Mutations in a minibinder against an acyl carrier protein

The target was an acyl carrier protein from Ascomycota.

Target sequence: MLSRCASLFRGFRAAPAVRTSLRYYSVARPDAESRILKVVSSFDKVKNAGVQVTPNSTFSKDLGLDSLDSVEVVMAIEEEFSLQIPDNDADEIKSVSDAIKYISNAKDAK

Starting binder sequence: NREEARRFKRMVREIFERIVRFARDRDRDDEEEFLRIKERFEDLIEALEREEDREFRRLARLAKRFLRKFEKMFRKRIRKRRRRARQ

Structure prediction before any mutation:
Amino acid sequence: MLSRCASLFRGFRAAPAVRTSLRYYSVARPDAESRILKVVSSFDKVKNAGVQVTPNSTFSKDLGLDSLDSVEVVMAIEEEFSLQIPDNDADEIKSVSDAIKYISNAKDAK
Amino acid sequence: NREEARRFKRMVREIFERIVRFARDRDRDDEEEFLRIKERFEDLIEALEREEDREFRRLARLAKRFLRKFEKMFRKRIRKRRRRARQ
Repeated sequence: MLSRCASLFRGFRAAPAVRTSLRYYSVARPDAESRILKVVSSFDKVKNAGVQVTPNSTFSKDLGLDSLDSVEVVMAIEEEFSLQIPDNDADEIKSVSDAIKYISNAKDAK
Repeated sequence: NREEARRFKRMVREIFERIVRFARDRDRDDEEEFLRIKERFEDLIEALEREEDREFRRLARLAKRFLRKFEKMFRKRIRKRRRRARQ
């Protein structure tokens, strides 16, 4: 029996630091991007206009959304990711890229 | 119950469009008119919040957030007007 390399197995103890890093989850940027694009594209006014939604799309200029529409879109994003965005932060979300950045940095996003 | 939610959403949209016309009319910085529009929004929000229906509560959240955004912008305008009036 030639496979008695028991000394090799003694060097492979579980590193506790790996499990500690798993405690700080956020939504990965590609996942946030995909889900936000879906939410914005599903909005009735955007869907009915036939406008293509991209990560660079601005709510007002590119998608033709007014201020009430923008508030409603941000609320739909809150609902998608199960978080509450403070009013001051929500007011600064004016594009798909703004939303992606906010969600990918939010520790409470699901 | 969905038909009622659509009716209330149209009311929220109607008040919003009055705000937009108010904001675009540069001769309109009448604080009394702003307070009247705000009161109408607050009455609508209170009516929506009495409902147990999830769609009505969602509409109340929408109206509340928009009202806070509009009030913030209008307070900036009033402060600017008051500085000019003192000169």

All complexes were computer models, and the binding outcomes drawn from them were predictions, not measurements.

1. The binder mutation E33L was predicted to weaken binding. Neither side chain at this helix 2 position made steady contact with the target. Elsewhere, some packing on target D66, S67 and L68 was lost and binder E17 came near the like-charged target D66, though other contacts formed. Any effect was probably indirect, and the starting design was retained.

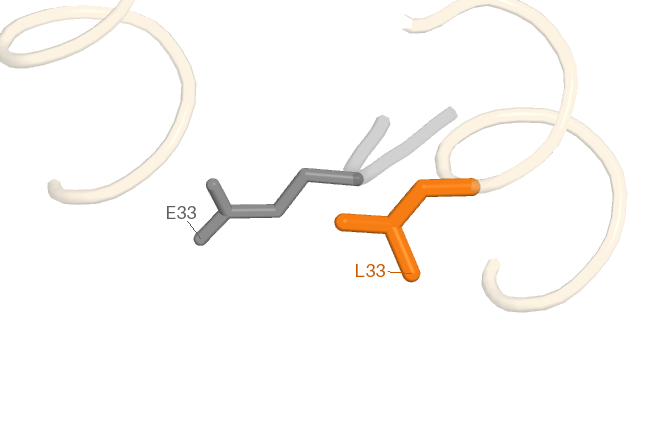
E33L, with the old side chain gray and the new one orange; target residues, blue in close-ups, were too distant to draw. These views use one predicted model apiece and draw its polar contacts as dashes; the discussion ignores those that don't recur across predictions.

2. With A23L, in helix 1, predicted affinity rose. Neither alanine nor leucine touched the target consistently, so the contacts did not explain the gain. This candidate became the best design so far.

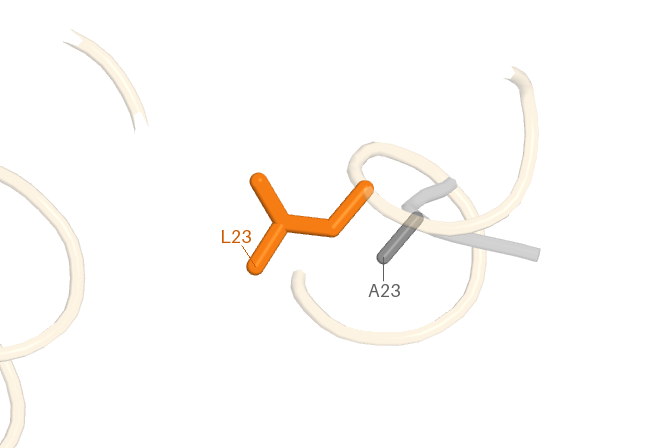
A23L, with no target residue near enough to draw.

3. Together, F16A, A47E, K69L and Q72's replacement of lysine (K72Q) were expected to enhance affinity. In helix 1, F16 had rested against target D66, S67 and L68; alanine touched only L68, which binder V20 now also reached. In helix 3, K69 had merely grazed the target, whereas leucine packed against target S67. Q72 hydrogen-bonded to target D91, replacing a salt bridge to it and a hydrogen bond to target N88. Position 47, in helix 2, stayed out of contact. No single mutation could be credited, and all four were carried forward with A23L.

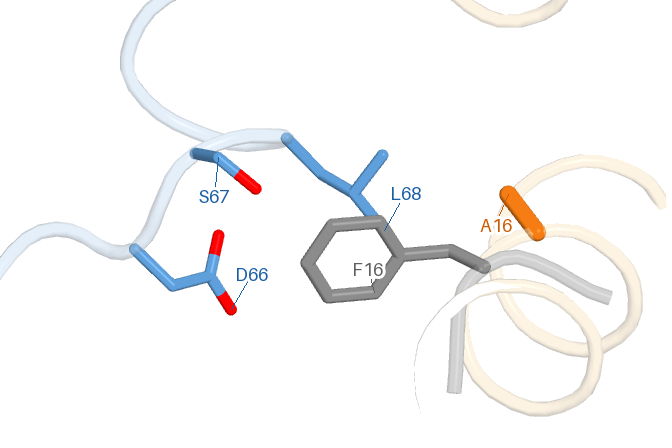
F16A beside target D66, S67 and L68.

4. E51Y left predicted affinity essentially unchanged. This loop position had no lasting target contact with either residue, and the mutation was not kept.

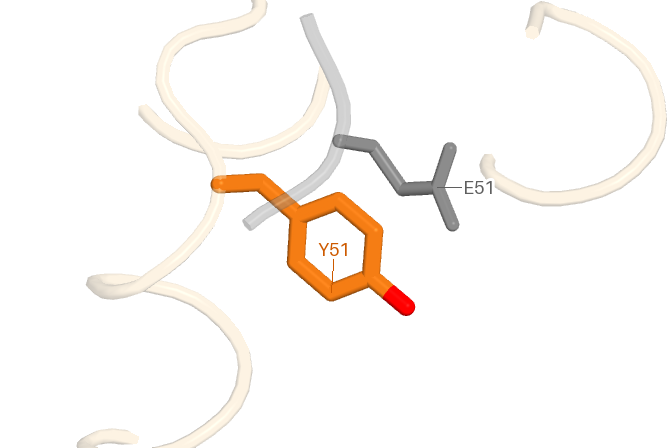
E51Y, with no target residue within drawing range.

5. Predicted binding was much weaker with R58E. The helix 3 arginine had packed against target M75 and E79 and formed a salt bridge with the latter; glutamate only brushed M75. Polar contacts from binder R13, R68 and Q72 also disappeared. Reversing the charge beside an acidic patch probably replaced attraction with repulsion.

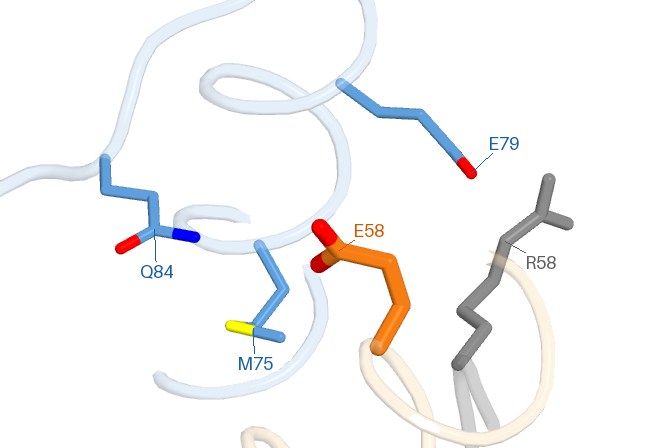
R58E with target M75, E79 and Q84.

6. R13H was expected to reduce affinity. From helix 1, arginine had formed salt bridges with target D66, D69 and E72 and lain against target L68. Histidine, shorter and mostly neutral, managed just a hydrogen bond to E72. Those bridges apparently outweighed the cost of placing arginine near the positive target K45.

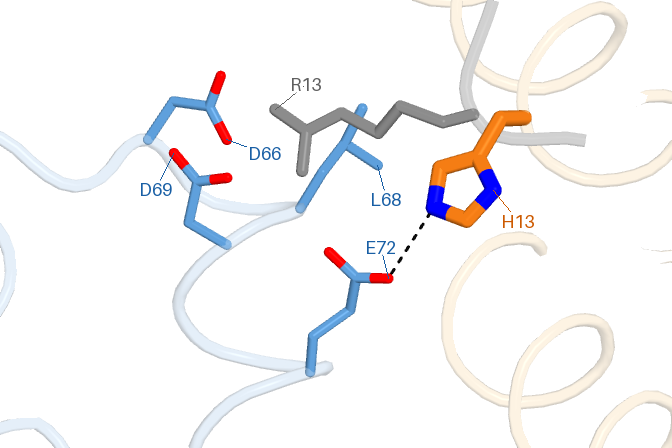
R13H with target D66, L68, D69 and E72.

7. Predicted binding stayed about the same with R61Q. This helix 3 arginine had paired with target E78 and packed against target M75 and Q84, while glutamine scarcely reached M75. The binder shifted, losing some other contacts but bringing its V12 and L62 onto target L68. The new packing may have offset the losses. R61 was retained.

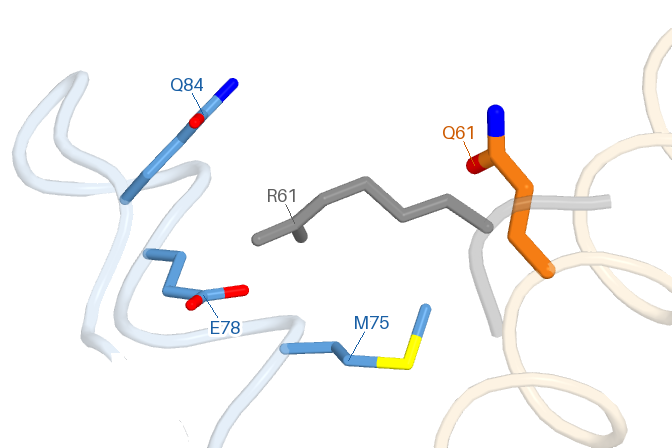
R61Q near target M75, E78 and Q84.

8. With A16V, predicted affinity fell sharply. Valine still touched target L68, but binder V20, L69 and Q72 lost their respective contacts with target L68, S67 and D91. Unlike alanine or the original phenylalanine, valine branches right next to the backbone, which may have kept the helices from seating closely.

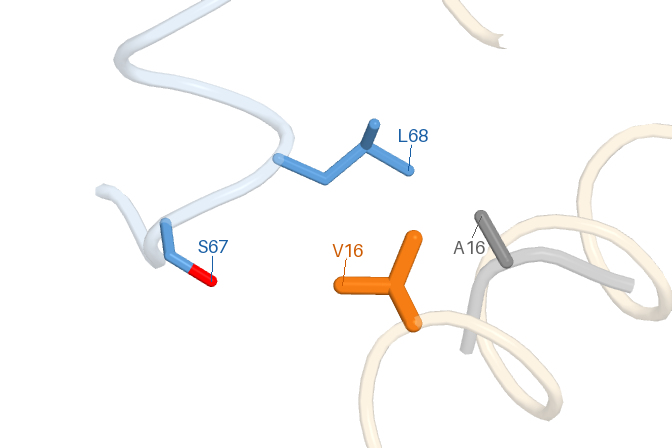
A16V beside target S67 and L68.

9. L62K made little difference to predicted affinity. In helix 3, lysine preserved leucine's packing against target E72 and M75, presumably through its long hydrocarbon stem, and added a salt bridge to E72. Binder K9 lost its own bridge to that residue, so one pairing may simply have replaced another. Leucine stayed.

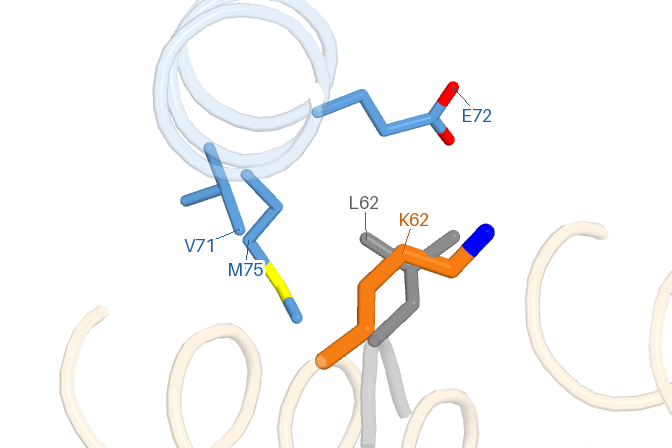
L62K with target V71, E72 and M75.

10. The candidate combining R61Y, R65Y, F66V and Q72K had far weaker predicted binding. In helix 3, R65 had bridged target E78 and D87, hydrogen-bonded to the backbone of target I85 and touched target V71. F66 had covered target L68, V71 and E72. The binder now sat differently, with positions 61, 65 and 66 out of steady contact and K72 only skimming target N88 and D91. Lost charge pairing and lost packing could both have contributed.

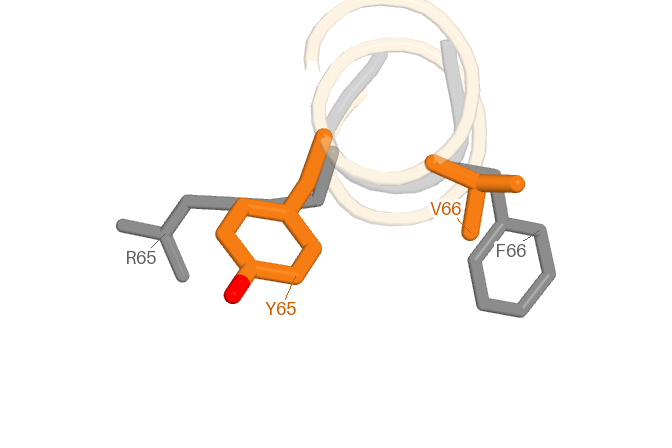
R65Y and F66V, with the old binder laid onto the new pose and no target residue close enough to draw.

11. R65I alone was predicted to weaken binding greatly, and the model gave no reliable arrangement of the complex. A short, nonpolar isoleucine could supply neither the salt bridges to target E78 and D87 nor the hydrogen bond to the target backbone, suggesting that R65 served as an anchor.

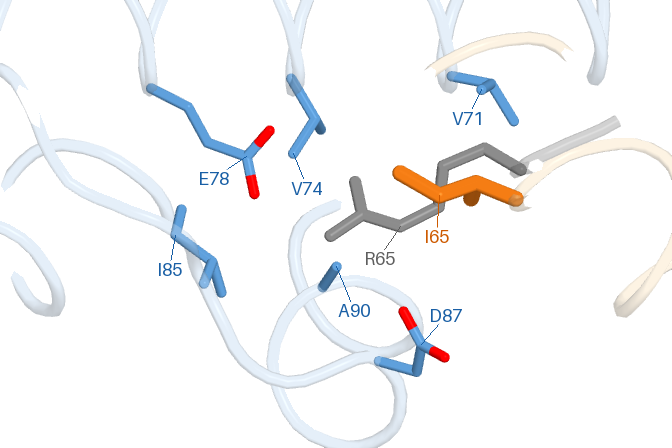
R65I laid onto the earlier design's pose, with target V71, V74, E78, I85, D87 and A90.

12. Predicted affinity fell steeply with R13E, L62Y, R65Q and R68F. The binder could not be placed with confidence, leaving its new contacts unknown. R68, in helix 3, had paired with target D87 and D91 and hydrogen-bonded to target N88. Removing three arginines that faced acidic residues, and turning one into an acid, was a plausible cause, though no mutation's share was isolated.

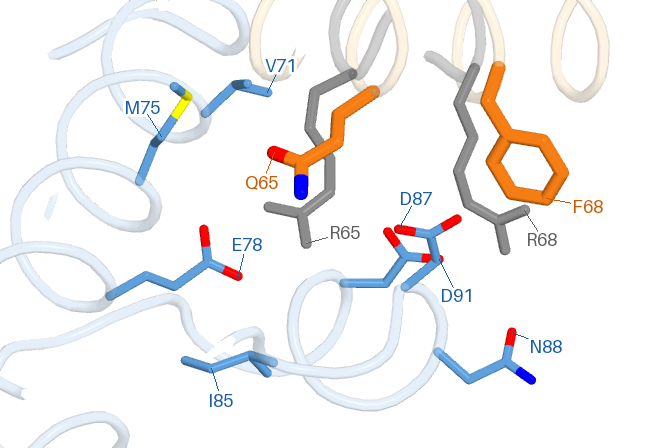
R65Q and R68F laid onto the earlier design's pose, with target V71, M75, E78, I85, D87, N88 and D91.

13. L62D was expected to reduce affinity severely, and no dependable binding mode emerged. Leucine had lain against target E72 and M75. Aspartate probably offered too little nonpolar surface for the methionine while repelling the glutamate, consistent with the longer, positive lysine having been tolerated.

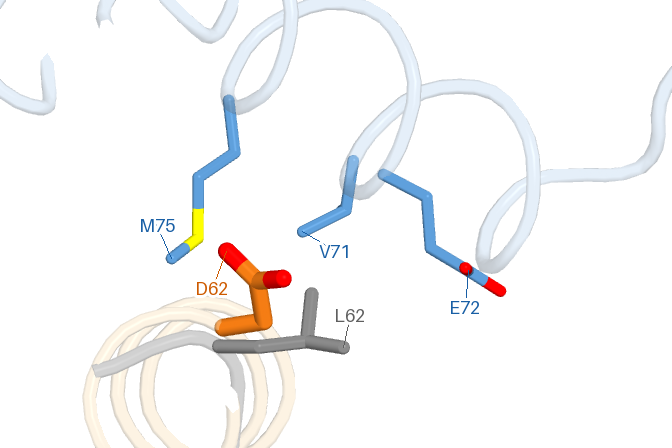
L62D laid onto the earlier design's pose, with target V71, E72 and M75.

14. With R13W, L62M, R65K and F66W, predicted binding was weaker. W13 kept contact with target L68 but gave up the salt bridges, and M62 packed as leucine had. K65 still paired with target E78 and D87 but lacked the hydrogen bond to target I85. W66 lay against target L68 and V71 and hydrogen-bonded to the L68 backbone. That new bond apparently did not repay the polar contacts lost, although the four effects could not be separated.

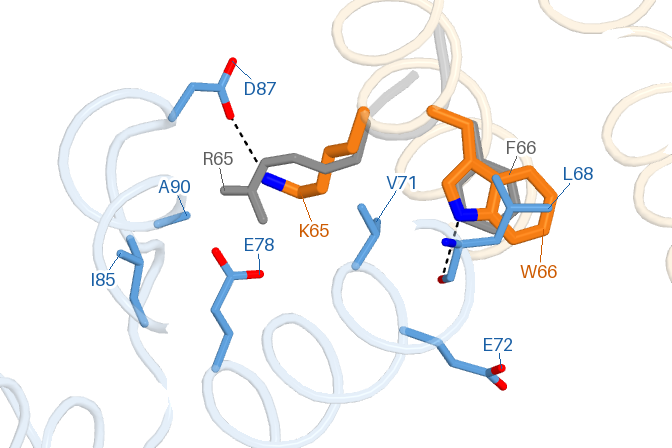
R65K and F66W with target L68, V71, E72, E78, I85, D87 and A90.

15. R13Y, R61H, F66M and Q72K were together predicted to weaken binding substantially. Y13 touched target L68 and hydrogen-bonded to target E72, and H61 touched target M75, but neither retained a salt bridge. M66 reached only target L68, a smaller footprint than phenylalanine's. K72 restored a salt bridge to target D91, seemingly too little to compensate.

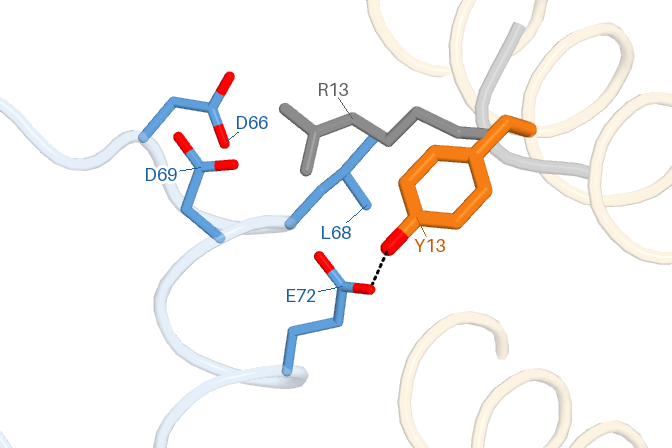
R13Y with target D66, L68, D69 and E72.

16. For L62Y, F66G, R68Y and F70A, predicted affinity fell far below that of the best design so far. Y62 spread across target L68, V71, E72 and M75, but G66 made no steady contact, and A70, also in helix 3, lost a glancing touch on target L68. Y68 packed against target D87 and N88 without arginine's salt bridges. Glycine may also have loosened the helix, but no mutation could be blamed alone.

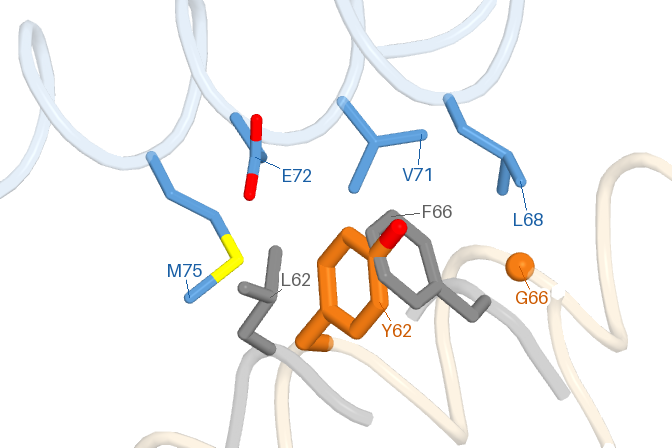
L62Y and F66G with target L68, V71, E72 and M75.

The best design overall was candidate 3, carrying F16A, A23L, A47E, K69L and K72Q. Its predicted binding was much stronger than the starting design's, and its interface was modelled with confidence.

Final binder sequence: NREEARRFKRMVREIAERIVRFLRDRDRDDEEEFLRIKERFEDLIEELEREEDREFRRLARLAKRFLRLFEQMFRKRIRKRRRRARQ

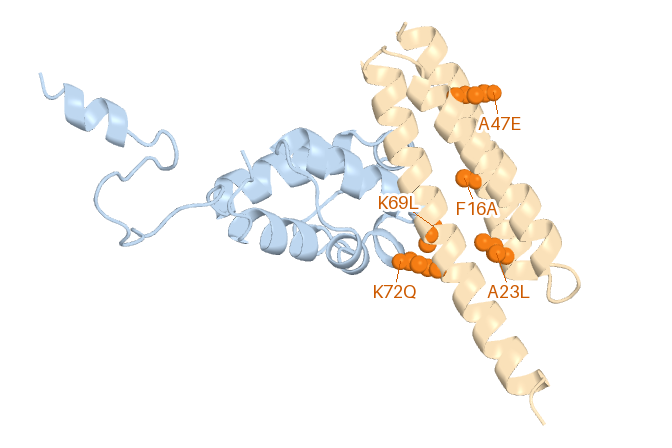
The final complex, with the target pale blue, the binder pale orange and side chains changed from the start shown as orange spheres.

The predictions favored long, positive side chains on binder helices 1 and 3, facing the target's acidic residues. Single mutations supported arginine most strongly at binder positions 58 and 65, and also at 13. R61 was replaceable by glutamine, while the salt-bridging K9 and R68 were never tested alone.

Against the target's nonpolar L68, V71 and M75, the favored binder presented a small alanine at 16, leucine or equally lysine at 62, and phenylalanine at 66. Support for F66, like that for L69 and Q72, came only from combined mutations. Leucine at 23 helped without steady target contact. The predictions argued against acids at binder positions 58 and 62, valine at 16, leucine at 33, and trading the key arginines for aromatic or other uncharged residues.